Engineer: The target is ribosomal RNA large subunit methyltransferase H from a Paracoccaceae bacterium.

Target sequence: MHIHICAVGRMKRGPTLDLCADYQQRFNRNGRLLGFKTINLIEIETKTKSDQEMEAQSLERLIPKGTTLIGLDEFGEQLNSTEFAHLLKDMREQNKSDLGFVIGGADGLSPKFKSSCTKLISFGRMVWPHMLVRVMLSEQLYRASTILLKSPYHRV

Starting minibinder: SKEEDYAKYLENRPFYERVYDLLAENGISEELKEEFRQAMEEKSASKALSVLAKMLKEWEALQQ

This is the structural model for those sequences.
Amino acid sequence: MHIHICAVGRMKRGPTLDLCADYQQRFNRNGRLLGFKTINLIEIETKTKSDQEMEAQSLERLIPKGTTLIGLDEFGEQLNSTEFAHLLKDMREQNKSDLGFVIGGADGLSPKFKSSCTKLISFGRMVWPHMLVRVMLSEQLYRASTILLKSPYHRV
Amino acid sequence: SKEEDYAKYLENRPFYERVYDLLAENGISEELKEEFRQAMEEKSASKALSVLAKMLKEWEALQQ
Repeated sequence: MHIHICAVGRMKRGPTLDLCADYQQRFNRNGRLLGFKTINLIEIETKTKSDQEMEAQSLERLIPKGTTLIGLDEFGEQLNSTEFAHLLKDMREQNKSDLGFVIGGADGLSPKFKSSCTKLISFGRMVWPHMLVRVMLSEQLYRASTILLKSPYHRV
Repeated sequence: SKEEDYAKYLENRPFYERVYDLLAENGISEELKEEFRQAMEEKSASKALSVLAKMLKEWEALQQ
């Protein structure tokens, strides 16, 4: 199963980009044992006068057709790390070819785009900086892979 | 609830510390560093994440 991280905005060089890259590399190593392909990063550039609908259209052009979409949204379902790991396992067991996690721009995901998502999840009822959301998602993906392999990283 | 916040803290403490360590090397104010230490002493996931978000915003402002 291919996993896509789909985001509005490009990360600048710095500590948050380094963290994302490291967690994604750790996930990719474990994912080979779990039936997951290397994480594909889909980023769109923010343009002057861009809005949610333009951002959604840009992402839709780059996301492979038939991708199962999980949107990150403040009002989405809050999952613990075990529940998130089971979400990944269930998608793999359903023979999904492509699973995409979608992170909107400063104004979030458009209502139309959210309606096309199979699920909306949340890292909390706060509006997080989108760079922190990307770090948290990358870490949670790695943590999920360790849970599915029963590796010692995850401690309850 | 407070129990959920504490459980989340225990699960994610290494992650919070790692994010802090990388950001703290990048010109973050001593005030925010102290706020993070207090959040970790309180063992609060929500407070730790809130301080990390402030540190990230401060770091982004330094990158102008």

Analyst: Every structure here is predicted, and every binding outcome is inferred from those structures rather than measured.

Engineer: The first step changes the binder's E to S at position 11, R to P at 18 and W to Y at 59. On the target, the glutamate touches S81, R143 and H154, the arginine L19, D22 and Y23, and the tryptophan G14 and P15. What happens?

Analyst: Predicted binding is reduced, and the variant has no reliable placement. Proline may disrupt the binder's first helix, though its effect isn't isolated.

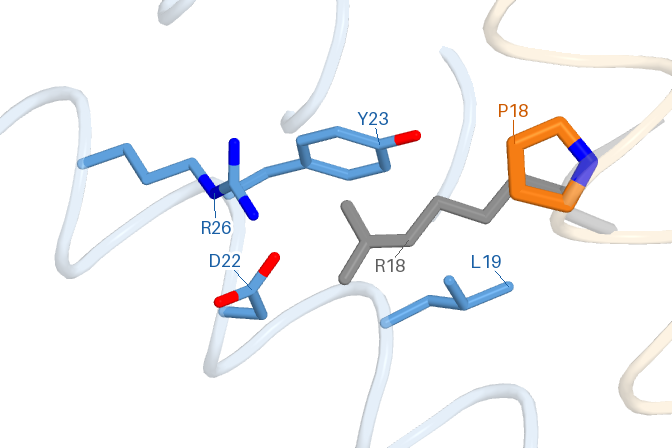
R to P at binder position 18, overlaid on the earlier pose, with the old side chain gray, the new one orange and target L19, D22, Y23 and R26 blue. Only one of the repeated predictions is pictured each time, with dashes for its possible hydrogen bonds; the text counts only contacts that most of the models share.

Engineer: Next come E to N at position 11, F to K at 15 and L to V at 49. Binder F15 lies against target Y23, V135, M136 and E139, and binder L49 against target W128.

Analyst: This scores below the starting design, with no dependable bound arrangement. One plausible cost is putting a charge into the largely hydrophobic patch that the phenylalanine covers.

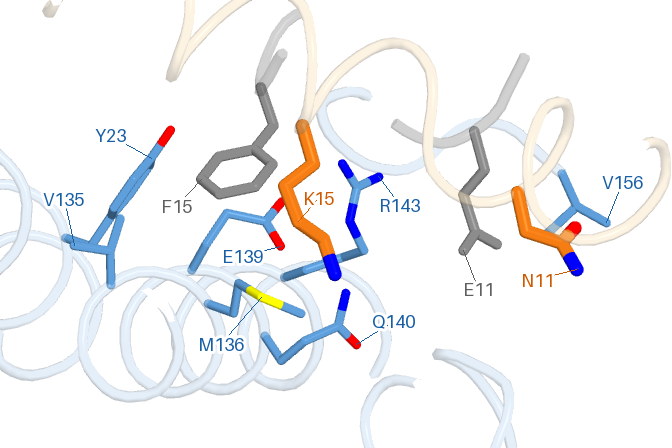
F to K at binder position 15 and E to N at 11, with target Y23, V135, M136, E139 and R143.

Engineer: What about L to K at position 22 alone? The leucine touches target L19.

Analyst: Predicted binding is greatly improved, making this the current lead. The lysine still touches target L19, and binder N26 gains contact with target P15. Lysine's carbon chain may preserve the packing while its charged tip suits a partly exposed site, though the contacts hardly explain so large a gain.

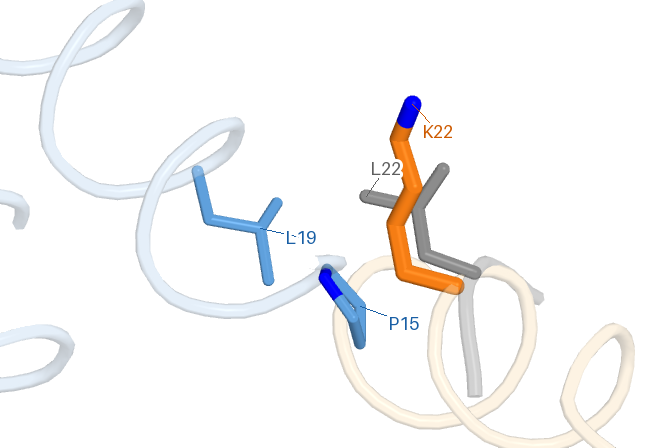
L to K at binder position 22, with target P15 and L19.

Engineer: And L to D at position 23, where the leucine rests against target P15?

Analyst: That is a much poorer predicted binder, and its position on the target is uncertain. A short, charged aspartate probably cannot replace leucine against the nonpolar proline ring.

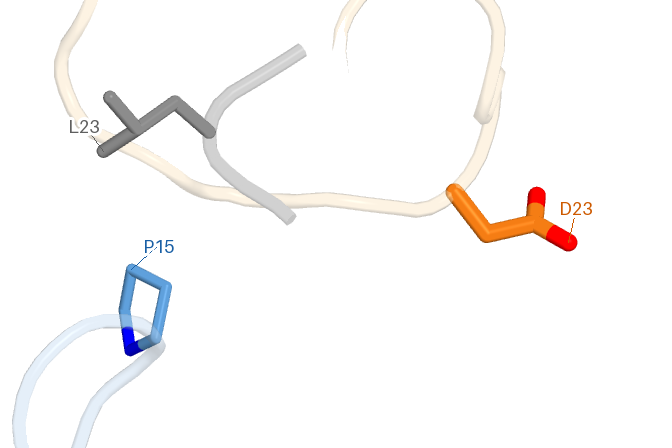
L to D at binder position 23, overlaid on the earlier pose beside target P15.

Engineer: Now R to Y at position 18, L to M at 49 and L to P at 56. On the target, the arginine touches L19, pairs with D22 and hydrogen-bonds to Y23. The first leucine meets target W128, the second T16, P129, M131 and L132.

Analyst: Predicted binding falls sharply, leaving no trustworthy pose. Proline could both distort the third helix and remove broad hydrophobic packing, although the other substitutions may contribute.

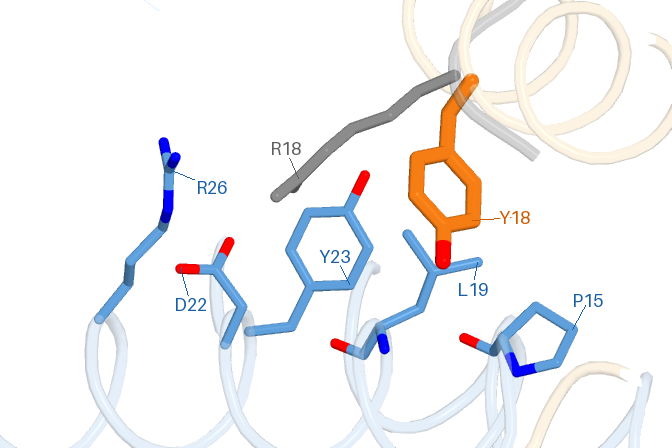
R to Y at binder position 18, overlaid on the earlier pose with target P15, L19, D22, Y23 and R26.

Engineer: How about N to M at position 26 and S to V at 50? The asparagine contacts target P15, while the serine only grazes target M126 and W128.

Analyst: Predicted binding is essentially unchanged, so neither is kept. Methionine retains the contact with target P15 and valine settles against target M126, without a clear net benefit.

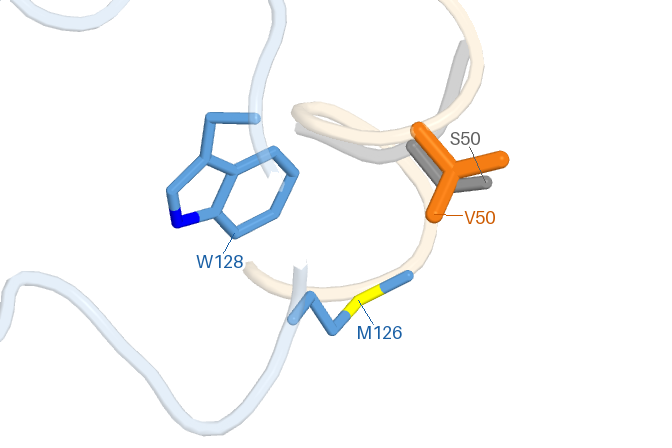
S to V at binder position 50, with target M126 and W128.

Engineer: Take F to I at position 15 and A to M at 53. The phenylalanine covers the patch around target Y23 and M136, and the alanine sits against target W128 and P129.

Analyst: The pair scores far below the current lead and cannot be placed reliably. Isoleucine may cover less than the aromatic ring, methionine may crowd a tight spot, or both.

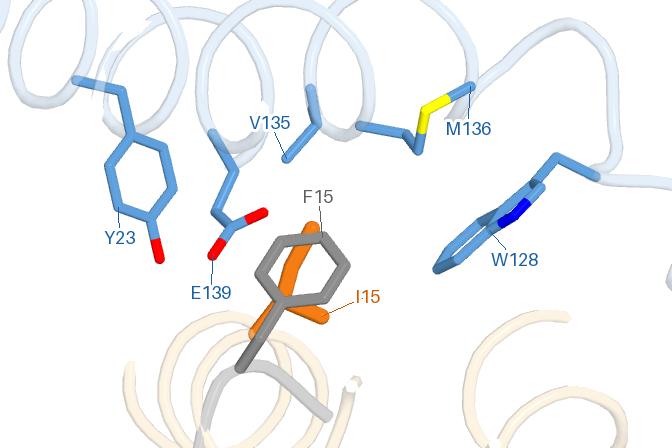
F to I at binder position 15, with target Y23, W128, V135, M136 and E139.

Engineer: This step has E to T at position 11, R to D at 18 and W to L at 59. The glutamate hydrogen-bonds to target S81 and R143, the arginine pairs with target D22 near the like-charged R26, and the tryptophan covers target G14 and P15.

Analyst: It scores about level with the current lead, which stays. Threonine hydrogen-bonds to target R143 and the R155 backbone, and leucine keeps target P15. Aspartate hydrogen-bonds to target Y23 and forms a salt bridge with target R26, suggesting that either charge can find a partner here.

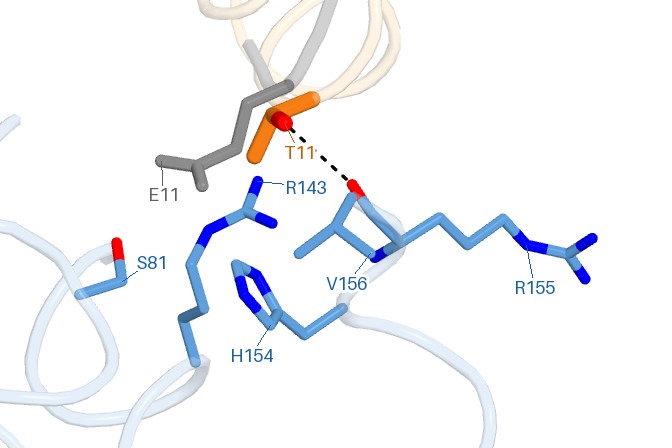
E to T at binder position 11, with target S81, R143, H154, R155 and V156.

Engineer: What of F to M at position 15, R to Y at 18 and N to Q at 26? The old residues meet the target's Y23 patch, D22 and P15, respectively.

Analyst: Predicted binding is reduced. Tyrosine hydrogen-bonds to target D22 in place of the salt bridge, and glutamine keeps target P15. Methionine reaches target Y23 and E139 but loses V135 and M136, so thinner hydrophobic packing is a possible cause.

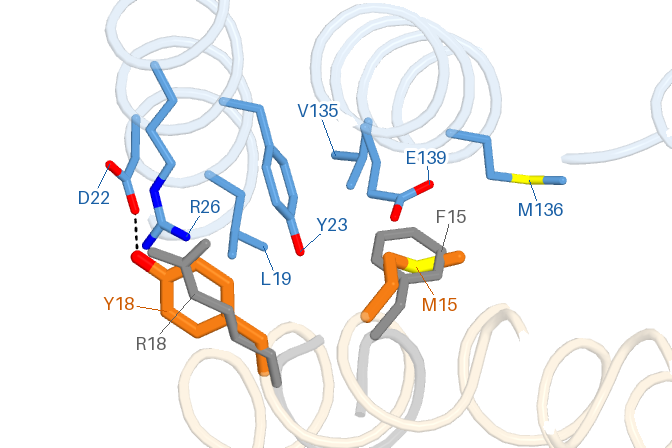
R to Y at binder position 18 and F to M at 15, with target L19, D22, Y23, V135, M136 and E139.

Engineer: Then K to L at position 22, E to K at 41 and K to A at 57. Binder K22 touches target L19, binder E41 has no steady partner, and binder K57 touches target P129.

Analyst: This is a far poorer predicted binder. Leucine keeps target L19, while neither of the other new residues holds a contact. Undoing the earlier gain at position 22 probably accounts for much of the drop.

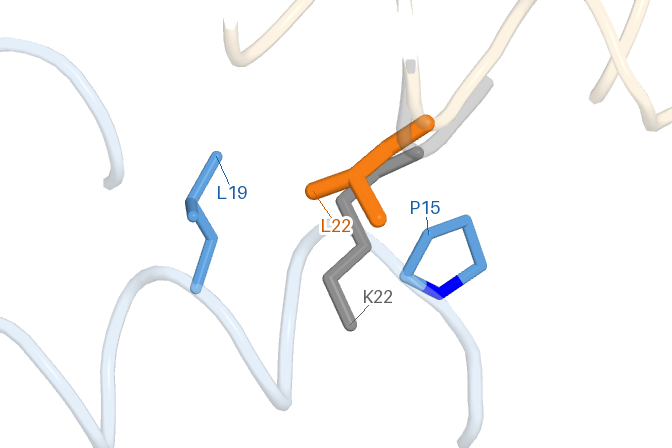
K to L at binder position 22, with target P15 and L19.

Engineer: Consider N to M at position 12, L to Q at 23 and L to D at 49. The asparagine brushes target E139, Q140 and R143, and the leucines meet target P15 and W128, respectively.

Analyst: Predicted binding is greatly reduced, with no convincing pose. Polar side chains likely suit those two target rings poorly, but no single substitution can be blamed.

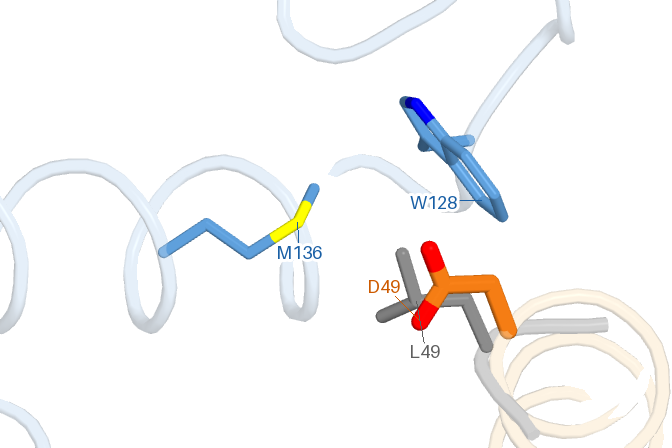
L to D at binder position 49, overlaid on the earlier pose with target W128 and M136.

Engineer: What about S to I at position 50 and K to R at 57? The serine skims target M126 and W128, and the lysine lies against target P129.

Analyst: The variant scores above the current lead and replaces it. Isoleucine packs against target M126, while arginine keeps P129 and hydrogen-bonds to the target's V127 backbone. Either could help secure this loop, though valine's similar contact earlier brought no net gain.

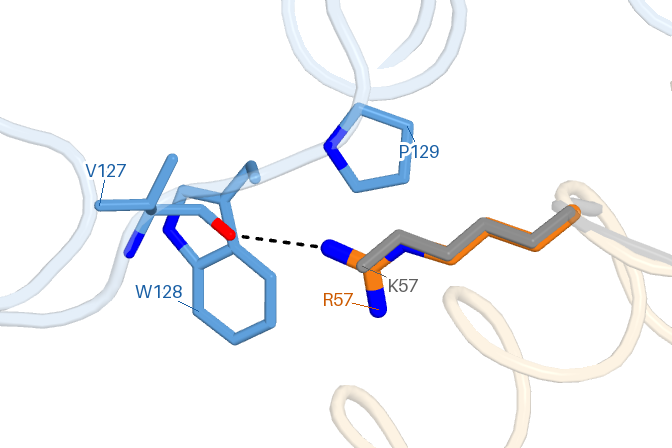
K to R at binder position 57, with target V127, W128 and P129.

Engineer: Next are E to A at position 4, R to K at 18 and N to Y at 26. The glutamate has no steady contact, the arginine meets target L19, D22 and Y23, and the asparagine target P15.

Analyst: Predicted binding is improved, and all three carry forward. Alanine holds no contact, and lysine keeps the arginine's partners, minus the hydrogen bond to target Y23. Tyrosine spreads across target G14, P15 and D18, hydrogen-bonding to D18. Binder K22 also gains target P15 and a salt bridge to D18. That network may explain the gain.

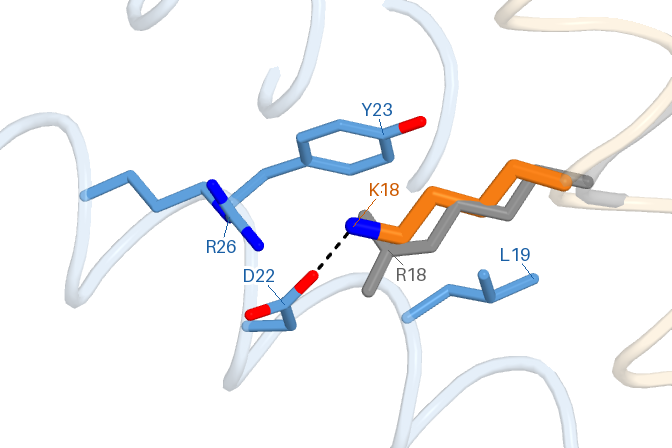
R to K at binder position 18, with target L19, D22, Y23 and R26.

Engineer: Now E to Q at position 11, K to R at 22 and A to G at 53. In the current lead, the glutamate touches target H154, the lysine target P15, D18 and L19, and the alanine target P129.

Analyst: It scores far lower. Glutamine adds a backbone hydrogen bond to target R143, but arginine keeps only target L19, and binder Y26 loses target G14 and D18. Glycine scarcely reaches the target. Both the disrupted network and a more flexible helix could matter.

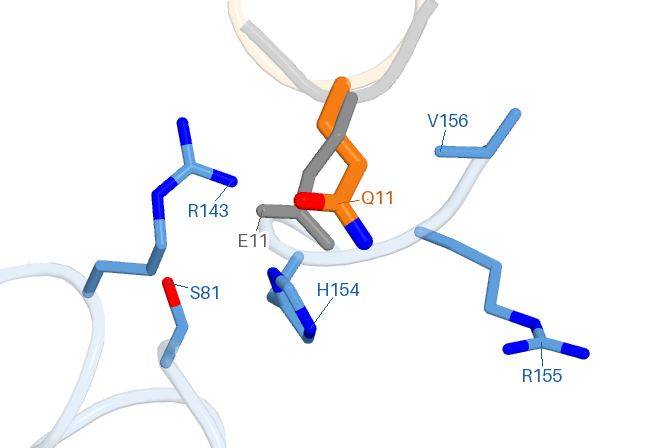
E to Q at binder position 11, with target S81, R143, H154, R155 and V156.

Engineer: Suppose E to Q at position 11 comes with Y to R at 26 and L to Q at 49. The glutamate meets target H154, the tyrosine target G14, P15 and D18, and the leucine target W128.

Analyst: Predicted binding drops steeply. The glutamines keep those contacts, and binder Q11 again bonds to target R143. Arginine retains target P15 and pairs with D18, but binder K22 loses that salt bridge and binder K18 loses target Y23. The new ion pair may merely displace an existing one.

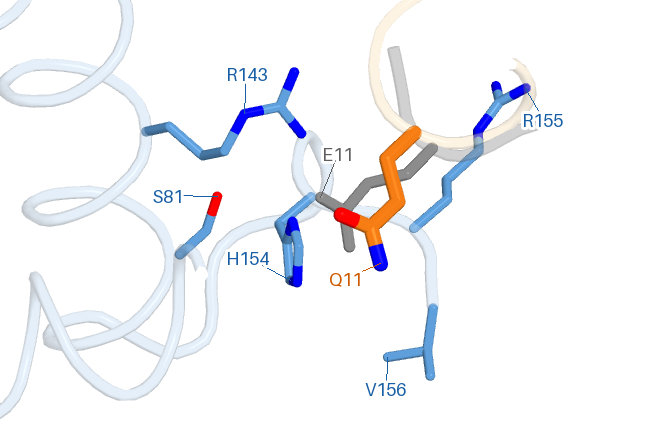
E to Q at binder position 11, beside target S81, R143, H154, R155 and V156.

Engineer: And E to D at position 11, L to K at 23 and L to I at 49? The old residues touch target H154, P15 and W128, respectively.

Analyst: That gives a much poorer predicted binder with no settled placement. Losing binder L23 is a likely cause, since aspartate there is damaging on its own.

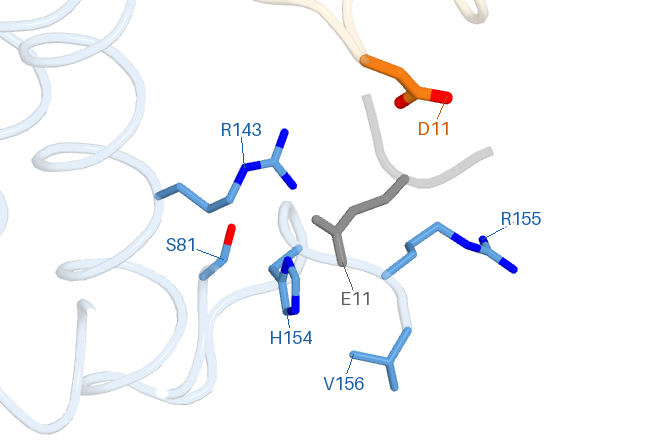
E to D at binder position 11, overlaid on the earlier pose with target S81, R143, H154, R155 and V156.

Engineer: How do L to F at position 56 and R to A at 57 fare? The leucine contacts target T16, M131 and L132, and the arginine now touches only target P129.

Analyst: Predicted binding is about the same, so the current lead stays. Phenylalanine keeps the leucine's partners, alanine has no steady contact, and binder K18 loses target L19. Position 56 seems to accept a larger hydrophobe, and the arginine may be dispensable alongside it.

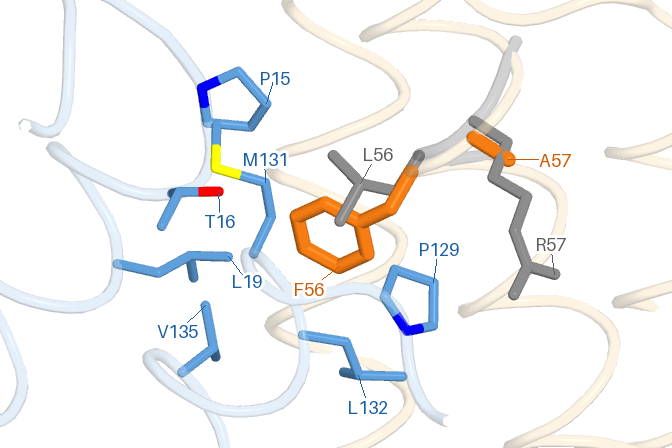
L to F at binder position 56 and R to A at 57, with target T16, L19, P129, M131 and L132.

Engineer: What about E to F at position 60, where the glutamate just brushes target M131?

Analyst: It scores below the current lead. Phenylalanine does pack against target M131, so the contacts don't explain the loss.

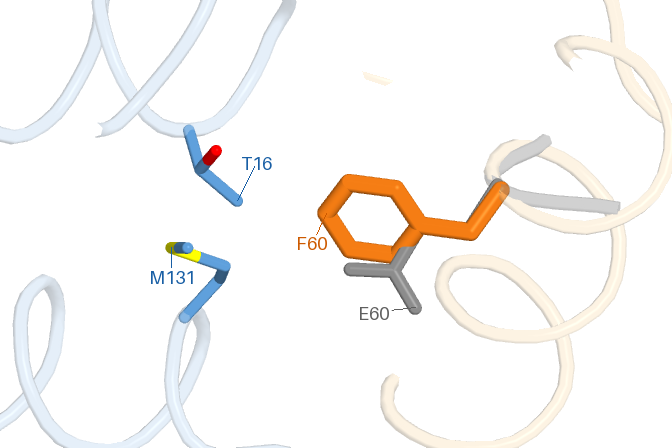
E to F at binder position 60, with target T16 and M131.

Engineer: Which design comes out best, and what does this target want?

Analyst: The best is a far better predicted binder than the start. It carries E to A at position 4, R to K at 18, L to K at 22, N to Y at 26, S to I at 50 and K to R at 57.

Its sequence is: SKEADYAKYLENRPFYEKVYDKLAEYGISEELKEEFRQAMEEKSASKALIVLAKMLREWEALQQ

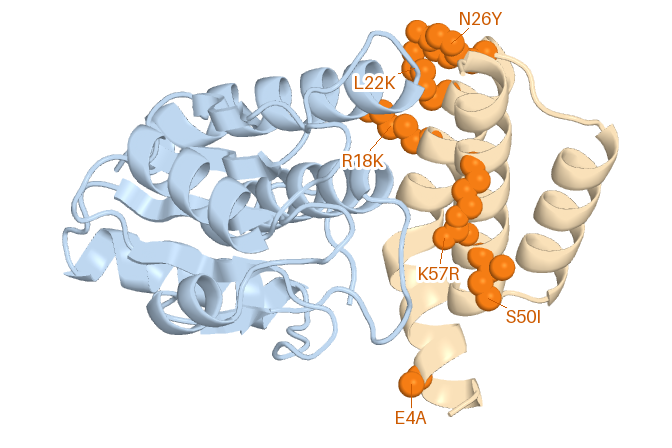
The final complex, with the target pale blue, the binder pale orange and side chains that differ from the start as orange spheres.

Analyst: On the binder's first helix, the predictions favor aromatic F15 against target Y23, V135 and M136, and hydrophobic L23 against target P15. Binder K22 is the only gain isolated by a single substitution, and together with binder Y26 it engages target D18. Binder position 18 appears to accept either charge, pairing with target D22 or R26.

On the third helix, they favor hydrophobic side chains at 49 and 50 for target W128 and M126, a small alanine at 53 for target P129, and leucine or phenylalanine at 56 for target M131 and L132.

They disfavor polar replacements at binder position 23 and phenylalanine at 60. Less directly, the combined substitutions argue against replacing binder F15, making position 49 polar, or putting proline or glycine into the contact helices.